# Redesigning a minibinder for UreF

The target is the urease accessory protein UreF from Vibrio parahaemolyticus: MLTDLRLYQLISPSLPVGAFTYSQGLEWAIEKGWVKDEQSLALWLTSQMQGSLATLEIPILIQLHHLLGVQNYEKAQYWCDFIVASRETKELRIEERQRGAAFAKLLPQLGIDLSERTFPLVNQTQVAAFALAAEKWEIPLVKLCSAYMWSWLENAVMAGVKLIPLGQTAGQKLLIDLTKFVPEVIEKSMRWPCDRIGSFTPAQVIASCQHETQYTRLFRS

The starting design is an 87-residue minibinder: SRKELMIEMMEEIIKLMKEEGGKEINELRKELEDILKELKKSKTKEEYNKVLLKVREVLYFLERIGASEEIVEKMYDLVKEFKKAIQ

Predicted structure:
């Protein structure tokens, strides 16, 4: 019960951490007329969930949760660098770091102390902030992934409500519909091979560190 | 004692993993059985922390393969007890 309440705090829309890192492409898509109503917003967000969320964002969150728990800060830094580098524009990378910095100020106030090893990770990206908080609060991976996707979806849908615009009731109905995809996205992310993270992006700078893990040993007879 | 409690908890988890079965679960169970042997020999906070890191590795893979909620919850309870032993 307490872990669920801590999770609700982490995903609260009232957290002072900003919102638009994941929805910047949405703003442009609305401006171009590609996203203009509930149906086109649903298609846009579903595509993001099944693509970058399932194969990049959530897999990195899973890695960071584990790596922070076992205190492998070198590999955690690698994935933080990877996710920041995956943001398509300078503006998106700046917003990622700004949101990370906001979390770095917030987490100690919630009782999650940052060390000289964890501060730079959280300060760099919100993904590390979610991972560290979940590790400290002992939140299971399935719950962490679900909460992260809820926060992402709620943020993106509310951006659509403002910008298209949509009615608030339409936004809530859309959230009900889109969250039906969360279980399959989590299952895909849980099985996503480490060496294929970000495989749908043109950048392949960090692919060389794949398949060194004890994971291969545990899944072989 | 806390060590005895952690041993009992780990033995209970191993029993649940046997009941659940499956190739991936059984491979992780064998790993946890080796970790249990190491726990029985452990005396210092440093040794307990070393065991804890191995327990966390098994927990990570259990979560990724979709082990039952009961096994996962008991593994998190075990991690909590290790943290108390190391404080």
């Amino acid at each position: 019960m307490l872990t669920d309440l801590r999770l609700y705090q982490l995903i609260s829309p009232s957290l002072p951490v900003g919102a638009f890192t994941y929805s910047q492409g949405l703003e442009w898509a609305i401006e171009k007329g590609w996203v203009k109503d509930e149906q086109s917003l649903a298609l846009w967000l579903t595509s993001q969930m099944q693509g970058s969320l399932a194969t990049l964002e959530i897999p990195i969150l899973i890695q960071l949760h584990h790596l922070l728990g076992v205190q492998n800060y070198e590999k955690a830094q690698y994935w933080c660098d990877f996710i920041v580098a995956s943001r398509e524009t300078k503006e998106l990378r700046i917003e990622e770091r700004q949101r990370g910095a906001a979390f770095a100020k917030l987490l100690p106030q919630l009782g999650i102390d940052l060390s000289e090893r964890t501060f730079p990770l959280v300060n760099q990206t919100q993904v590390a902030a979610f991972a560290l908080a979940a590790e400290k609060w002992e939140i299971p991976l399935v719950k962490l992934c679900s909460a992260y996707m809820w926060s992402w979806l709620e943020n993106a849908v509310m951006a659509g409500v403002k910008l298209i615009p949509l009615g608030q009731t339409a936004g809530q109905k859309l959230l009900i519909d889109l969250t039906k995809f969360v279980p399959e996205v989590i299952e895909k992310s849980m099985r996503w091979p480490c060496d294929r993270i970000g495989s749908f992006t043109p950048a392949q700078v960090i692919a060389s560190c794949q398949h060194e893990t004890q994971y291969t040993r545990l899944f072989r007879s | 004692s806390r060590k005895e409690l952690m041993i009992e908890m780990m033995e209970e988890i191993i029993k649940l993993m046997k009941e659940e079965g499956g190739k991936e679960i059984n491979e992780l169970r064998k790993e946890l059985e080796d970790i249990l042997k190491e726990l029985k020999k452990s005396k210092t906070k440093e040794e307990y922390n070393k065991v804890l890191l191995k327990v966390r590795e098994v927990l990570y893979f259990l979560e990724r393969i979709g082990a039952s909620e009961e096994i996962v919850e008991k593994m998190y309870d075990l991690v909590k007890e290790f943290k108390k032993a190391i404080q």

The binder meets UreF with its third and fourth helices. Helix 3 lies across the target's His66, Gly69 and Val70 and reaches Leu141 and Met190. Helix 4 faces the target loop containing Glu138, Ile139 and Pro140, beside the acidic Glu135.

Each variant is built on the best design so far, called the template, and compared with it. All structures and effects here are computed predictions, untested by experiment.

## L53Q and E73Y

Per the model, binding after L53Q and E73Y rises relative to the starting design. The binder's Leu53 rests against target Val70, which Gln53 only grazes. On helix 4, Glu73 has no lasting partner, whereas Tyr73 lies against target Pro140 and hydrogen-bonds to Lys143. Aromatic rings stack well on proline, making this the likelier source of the gain, though neither substitution is tested alone. Both enter the template.

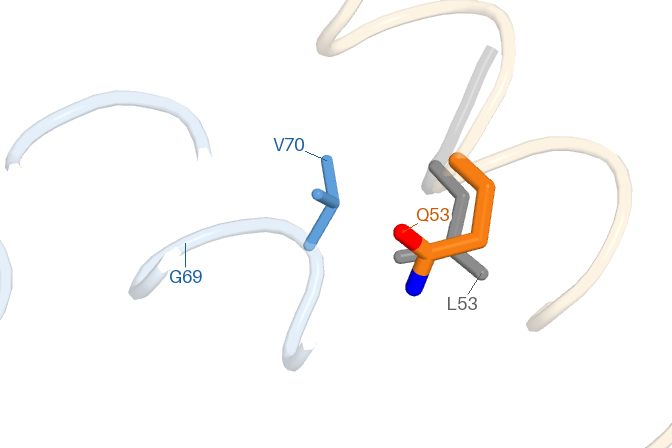
L53Q beside target Gly69 and Val70, with the old side chain gray, the new one orange and target residues blue. Only one of the repeated predictions is pictured each time, with dashes for its possible hydrogen bonds; the description keeps to bonds found in a majority of the models.

## E63K and Y73F

Predicted binding under E63K and Y73F is severely impaired, and the model finds no reliable placement for the binder. The template's Glu63 hydrogen-bonds to the backbone of target Leu141, presumably as an acceptor, a role lysine cannot fill. Phe73 also lacks the hydroxyl that reaches target Lys143. Either loss could contribute.

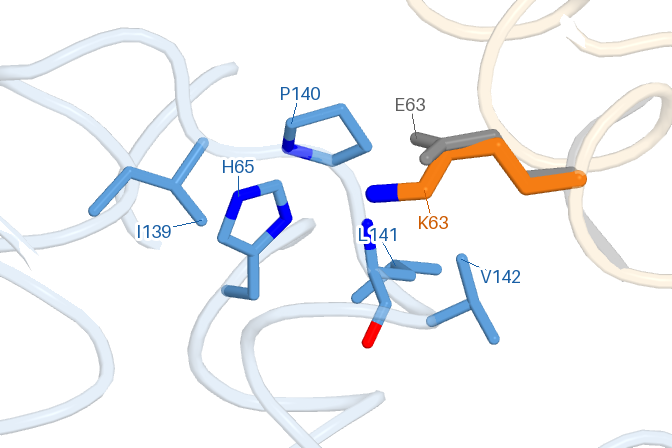
E63K near target Pro140, Leu141 and Val142.

## E63L and I65K

For E63L with I65K, the model reports much weaker binding. The binder's Leu63 still touches target Leu141 but cannot hydrogen-bond to its backbone, again suggesting that the glutamate matters. Position 65 trades contact with target Leu218 for a backbone hydrogen bond with Arg191. The binder shifts, and its Tyr73 loses the bond to target Lys143.

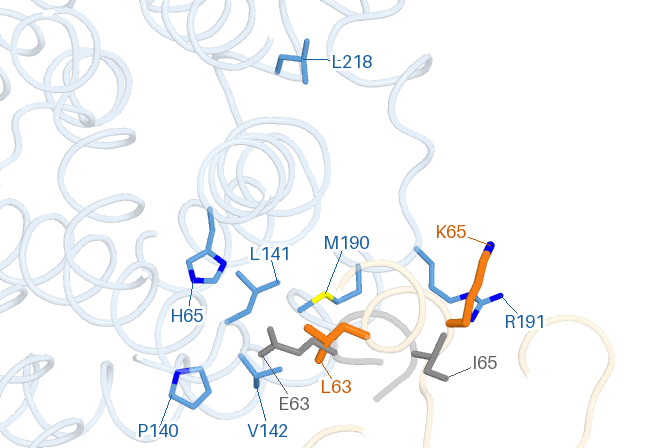
E63L and I65K with target Leu141, Arg191 and Leu218.

## E27K and E57D

The binder bearing E27K and E57D is predicted to engage UreF about as tightly as the template does. Although shorter than glutamate, Asp57 keeps the hydrogen bonds to target His66 and His211, so the carboxylate may matter more than its reach. Binder position 27 only brushes the target in either form. Neither substitution is kept.

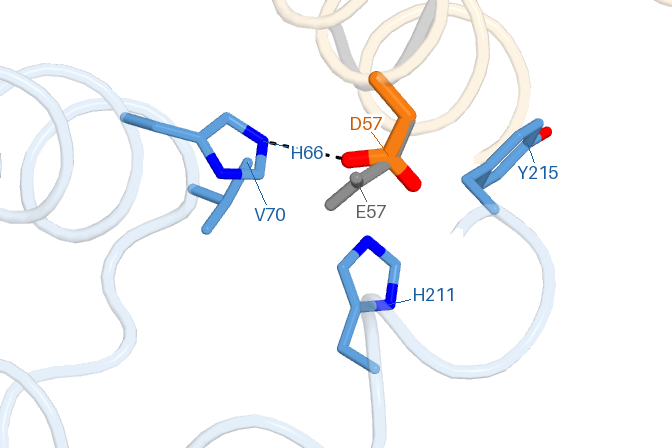
E57D with target His66 and His211.

## E57M and K83Y

Modelled binding after E57M and K83Y falls sharply, with no dependable pose. Methionine cannot reproduce the bonds from binder Glu57 to the two target histidines, and tyrosine removes the charge that pairs binder Lys83 with target Glu135 and Glu138. Two polar attachments go at once, so their shares are unclear.

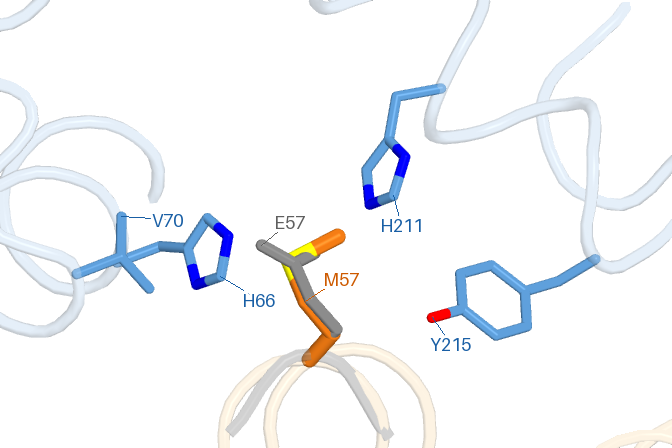
E57M near target His66, Val70 and His211.

## Y60F and F61D

Binding under Y60F and F61D is predicted to improve. The binder's Tyr60 hydrogen-bonds to target Gln63 and Glu212; without the hydroxyl, Phe60 nestles against Ile62, His66 and Leu141, a largely nonpolar patch that plausibly suits a plain ring.

Meanwhile, Asp61 gives up the contacts Phe61 makes with target Glu212, Tyr215 and Phe219, and the binder's Arg64 loses several interactions. The contacts therefore explain the gain only in part. Both substitutions join the template.

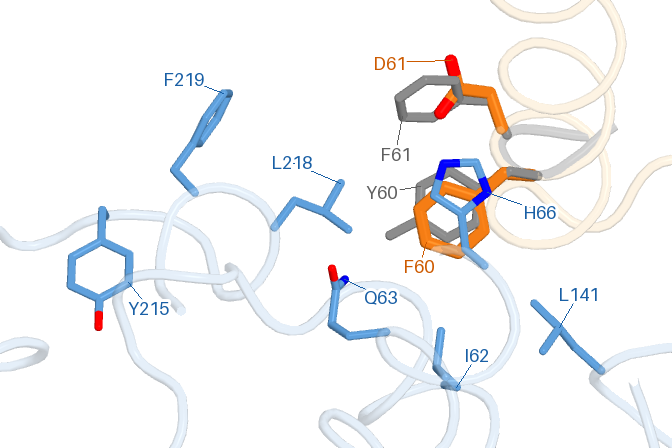
Y60F and F61D with target Ile62, His66, Leu141, Tyr215 and Phe219.

## E57Y and Y76N

The model gives E57Y with Y76N greatly impaired binding and cannot place the binder with confidence. A bulky ring replaces the carboxylate bonded to target His66, while a small amide replaces the ring covering target Glu138 and Pro140. Either could unseat its helix.

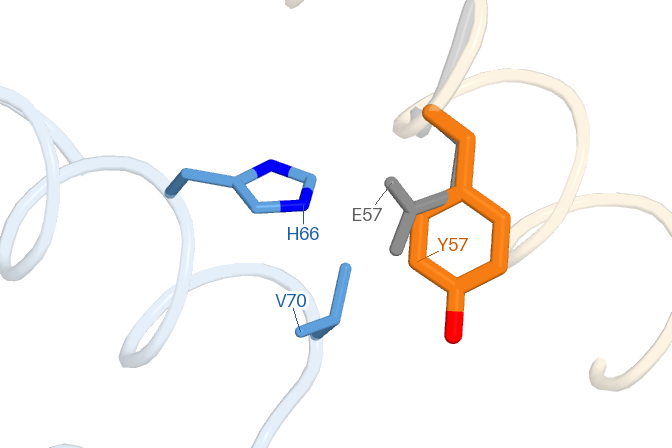
E57Y beside target His66 and Val70.

## Q53F and K83R

With Q53F and K83R, the binder is expected to hold UreF about as tightly as the template does. Phe53 touches target Val70 just as Gln53 does, and Arg83 retains the salt bridges to target Glu135 and Glu138. That acidic pair appears to accept either long, positive side chain. The template is unchanged.

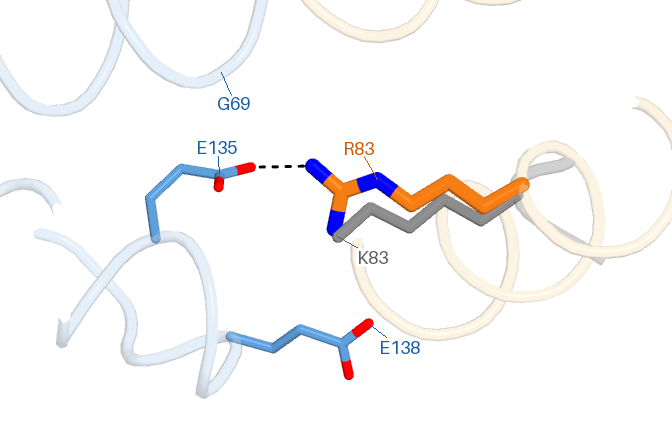
K83R with target Glu135 and Glu138.

## E57M and K83F

Per the model, binding after E57M and K83F drops steeply, and no convincing complex emerges. The binder again gives up both the carboxylate facing target His66 and the charge facing Glu135 and Glu138. Phenylalanine offers those acids nothing to pair with, though its effect cannot be separated from the methionine's.

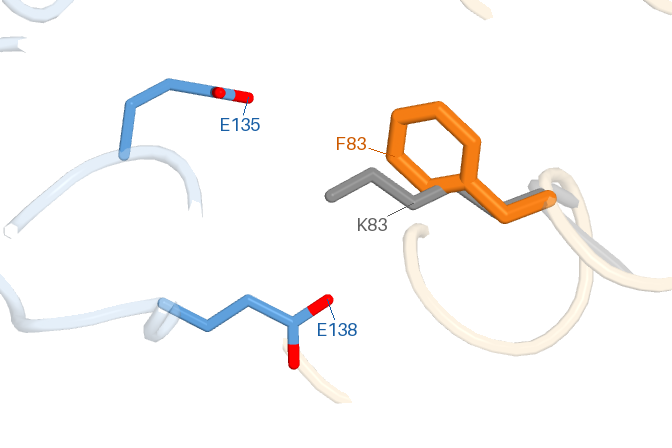
K83F near target Glu135 and Glu138.

## E11K and K80G

Predicted binding under E11K and K80G is essentially preserved. Binder position 11 has no stable target contact before or after. Gly80 loses the salt bridge from Lys80 to target Glu138, while binder Tyr76 gains contact with target His65. The bridge seems dispensable, perhaps because binder Lys83 also pairs with Glu138. Neither substitution is carried forward.

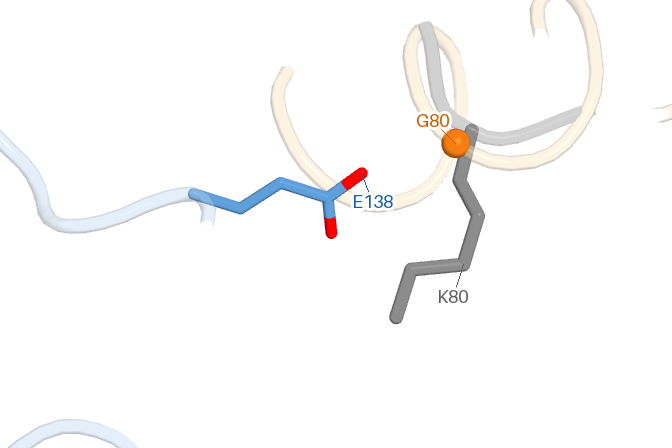
K80G beside target Glu138.

## F60T and K83H

The computed result for F60T with K83H is far weaker binding. The binder adopts a different pose, with Thr60 against target Arg97 and His83 among target Gln77, Tyr78 and Asp81. Threonine is probably too small to cover the patch under Phe60, and histidine, mostly uncharged at neutral pH, is a poor stand-in for lysine in salt bridges.

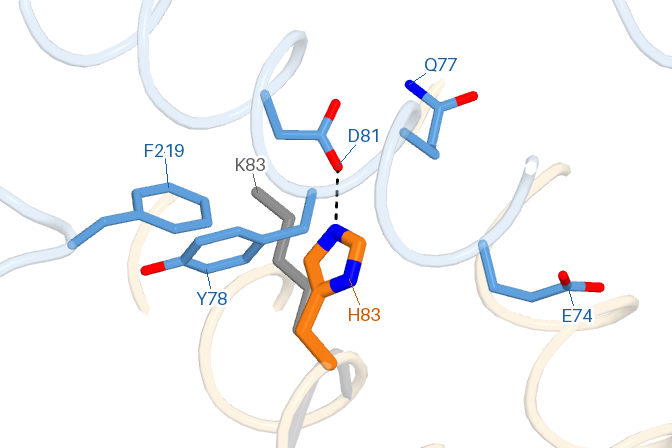
K83H with target Gln77, Tyr78 and Asp81.

## R56V and I65Y

The binder carrying R56V and I65Y is predicted to engage UreF far less tightly than the template does. Val56 still touches target Gly69 and Val70, but lacks the arginine's hydrogen bond to the Gly69 backbone and its salt bridge to Glu135. The binder's Lys83 also loses its bridge to target Glu138. Position 65 has little target contact either way, which points tentatively to Val56.

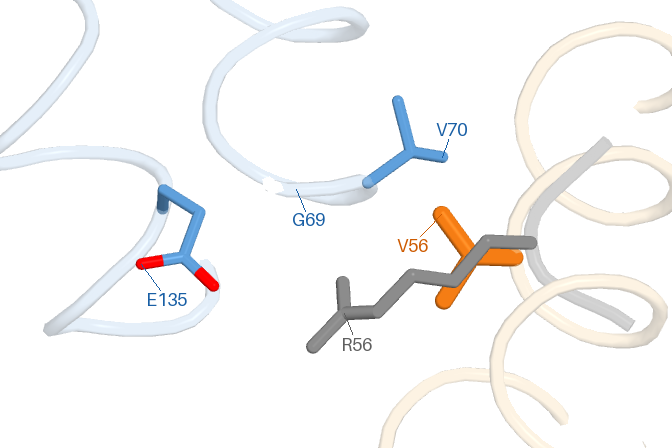
R56V with target Gly69, Val70 and Glu135.

## R56K and K80L

Modelled binding after R56K and K80L stays roughly level. Lys56 keeps the hydrogen bond to the backbone of target Gly69 and the contact with Val70, though not the bridge to Glu135. Leu80 leans on target Glu138 without pairing charges. A long, positive side chain at binder position 56 thus seems sufficient even without that bridge. The template stands.

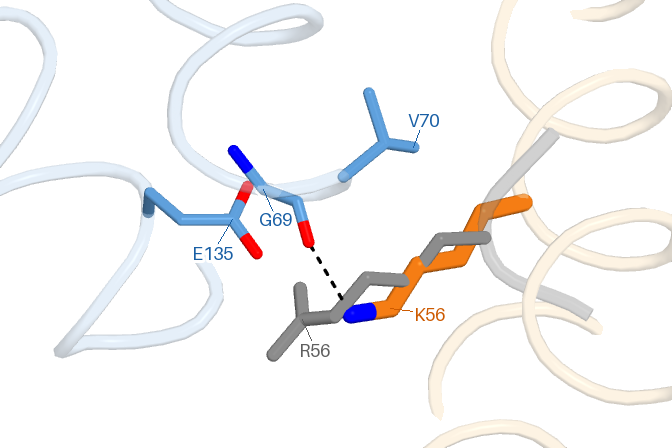
R56K with target Gly69, Val70 and Glu135.

## Q53I and E57L

Binding under Q53I and E57L is impaired in the model. Ile53 leaves target Val70 and only skims His66, while Leu57 loses the hydrogen bond to His66 and meets target Met190. Removing the carboxylate may let helix 3 slip, in keeping with the earlier variants that lack an acid at 57.

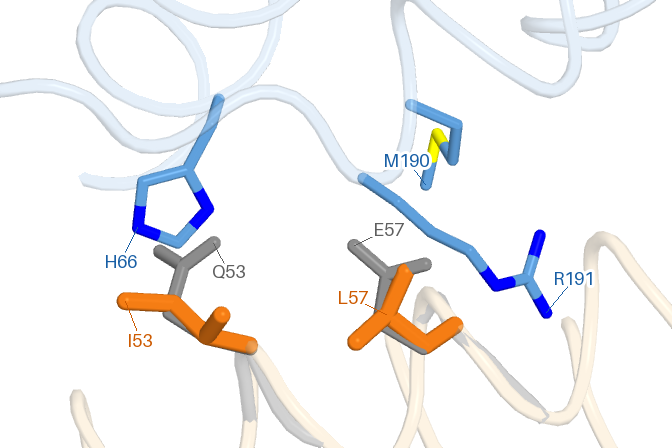
E57L and Q53I with target His66, Met190 and Arg191.

## R56H and K83H

For R56H with K83H, the model predicts a large loss of binding. The binder sits differently, with both histidines touching target Gln77 and hydrogen-bonding to Asp81. The salt bridges to target Glu135 and Glu138 are gone, suggesting that positive charge helps locate the binder on its site.

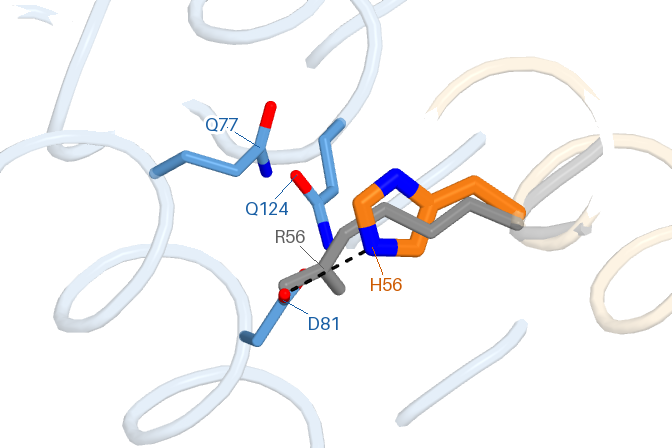
R56H with target Gln77, Asp81 and Gln124.

## E20Y and Q53I

The binder bearing E20Y and Q53I is predicted to grip UreF more tightly than the template does. With Glu57 present, Ile53 stays on target Val70, a nonpolar partner that may suit it better than glutamine. Position 20 has no lasting target contact in either form, but an indirect contribution remains possible.

Elsewhere, binder Asn49 gains a hydrogen bond to target Gln71, and binder Lys83 gains one to the backbone of target Glu135. The binder's Arg56 loses contact with target Val70, and its Lys80 loses the bridge to Glu138. Both substitutions are kept.

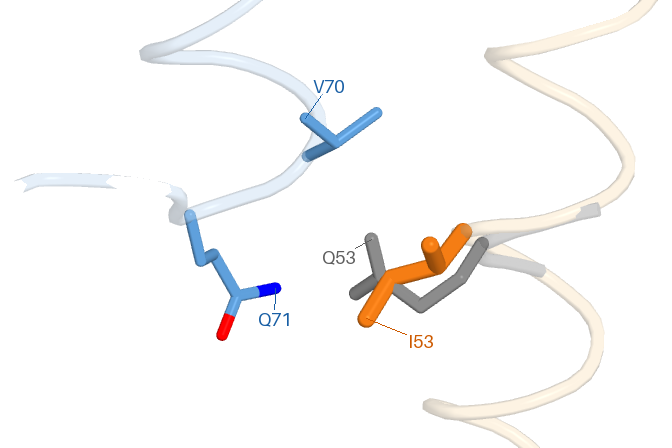
Q53I beside target Val70 and Gln71.

## Y76W and K83E

Per the model, binding after Y76W and K83E moves far below the template's. Trp76 retains most of the tyrosine's contacts, touching target His65, Glu138 and Pro140. Glu83, however, loses both salt bridges and puts a negative charge beside target Glu135, so the charge reversal is the more plausible cause. The bond from binder Asn49 to target Gln71 also disappears.

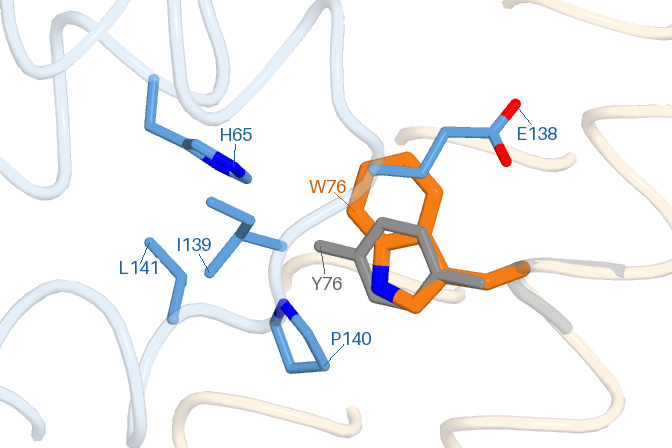
Y76W with target His65, Glu138 and Pro140.

## The final design

The best design is the E20Y and Q53I variant: SRKELMIEMMEEIIKLMKEYGGKEINELRKELEDILKELKKSKTKEEYNKVLIKVREVLFDLERIGASEEIVYKMYDLVKEFKKAIQ

Relative to the start it carries E20Y, L53I, Y60F, F61D and E73Y. Its predicted binding is far better, and the model is confident in its interface.

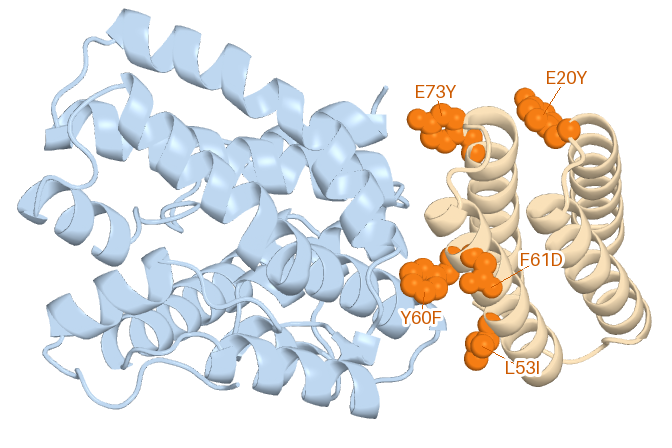
The final complex, with the target pale blue, the binder pale orange and side chains that differ from the start as orange spheres.

## What UreF wants from a binder

On binder helix 3, the predictions favor a long, positive side chain at 56 near target Gly69 and Glu135, an acid at 57 for His66, and glutamate at 63 for the Leu141 backbone. Among these polar contacts, the best design sets Phe60 against target Ile62, His66 and Leu141, and isoleucine at the more tolerant position 53 against Val70.

On helix 4, they favor tyrosines at 73 and 76 around target Pro140, and lysine or arginine at 83 for Glu135 and Glu138. Binder position 80 is forgiving.

The changes to avoid are removing the acids at 57 and 63, shrinking the rings at 60 and 76, and losing the positive charge at 56 or 83. Because every variant pairs two substitutions, these preferences are inferences from the overall pattern of predictions.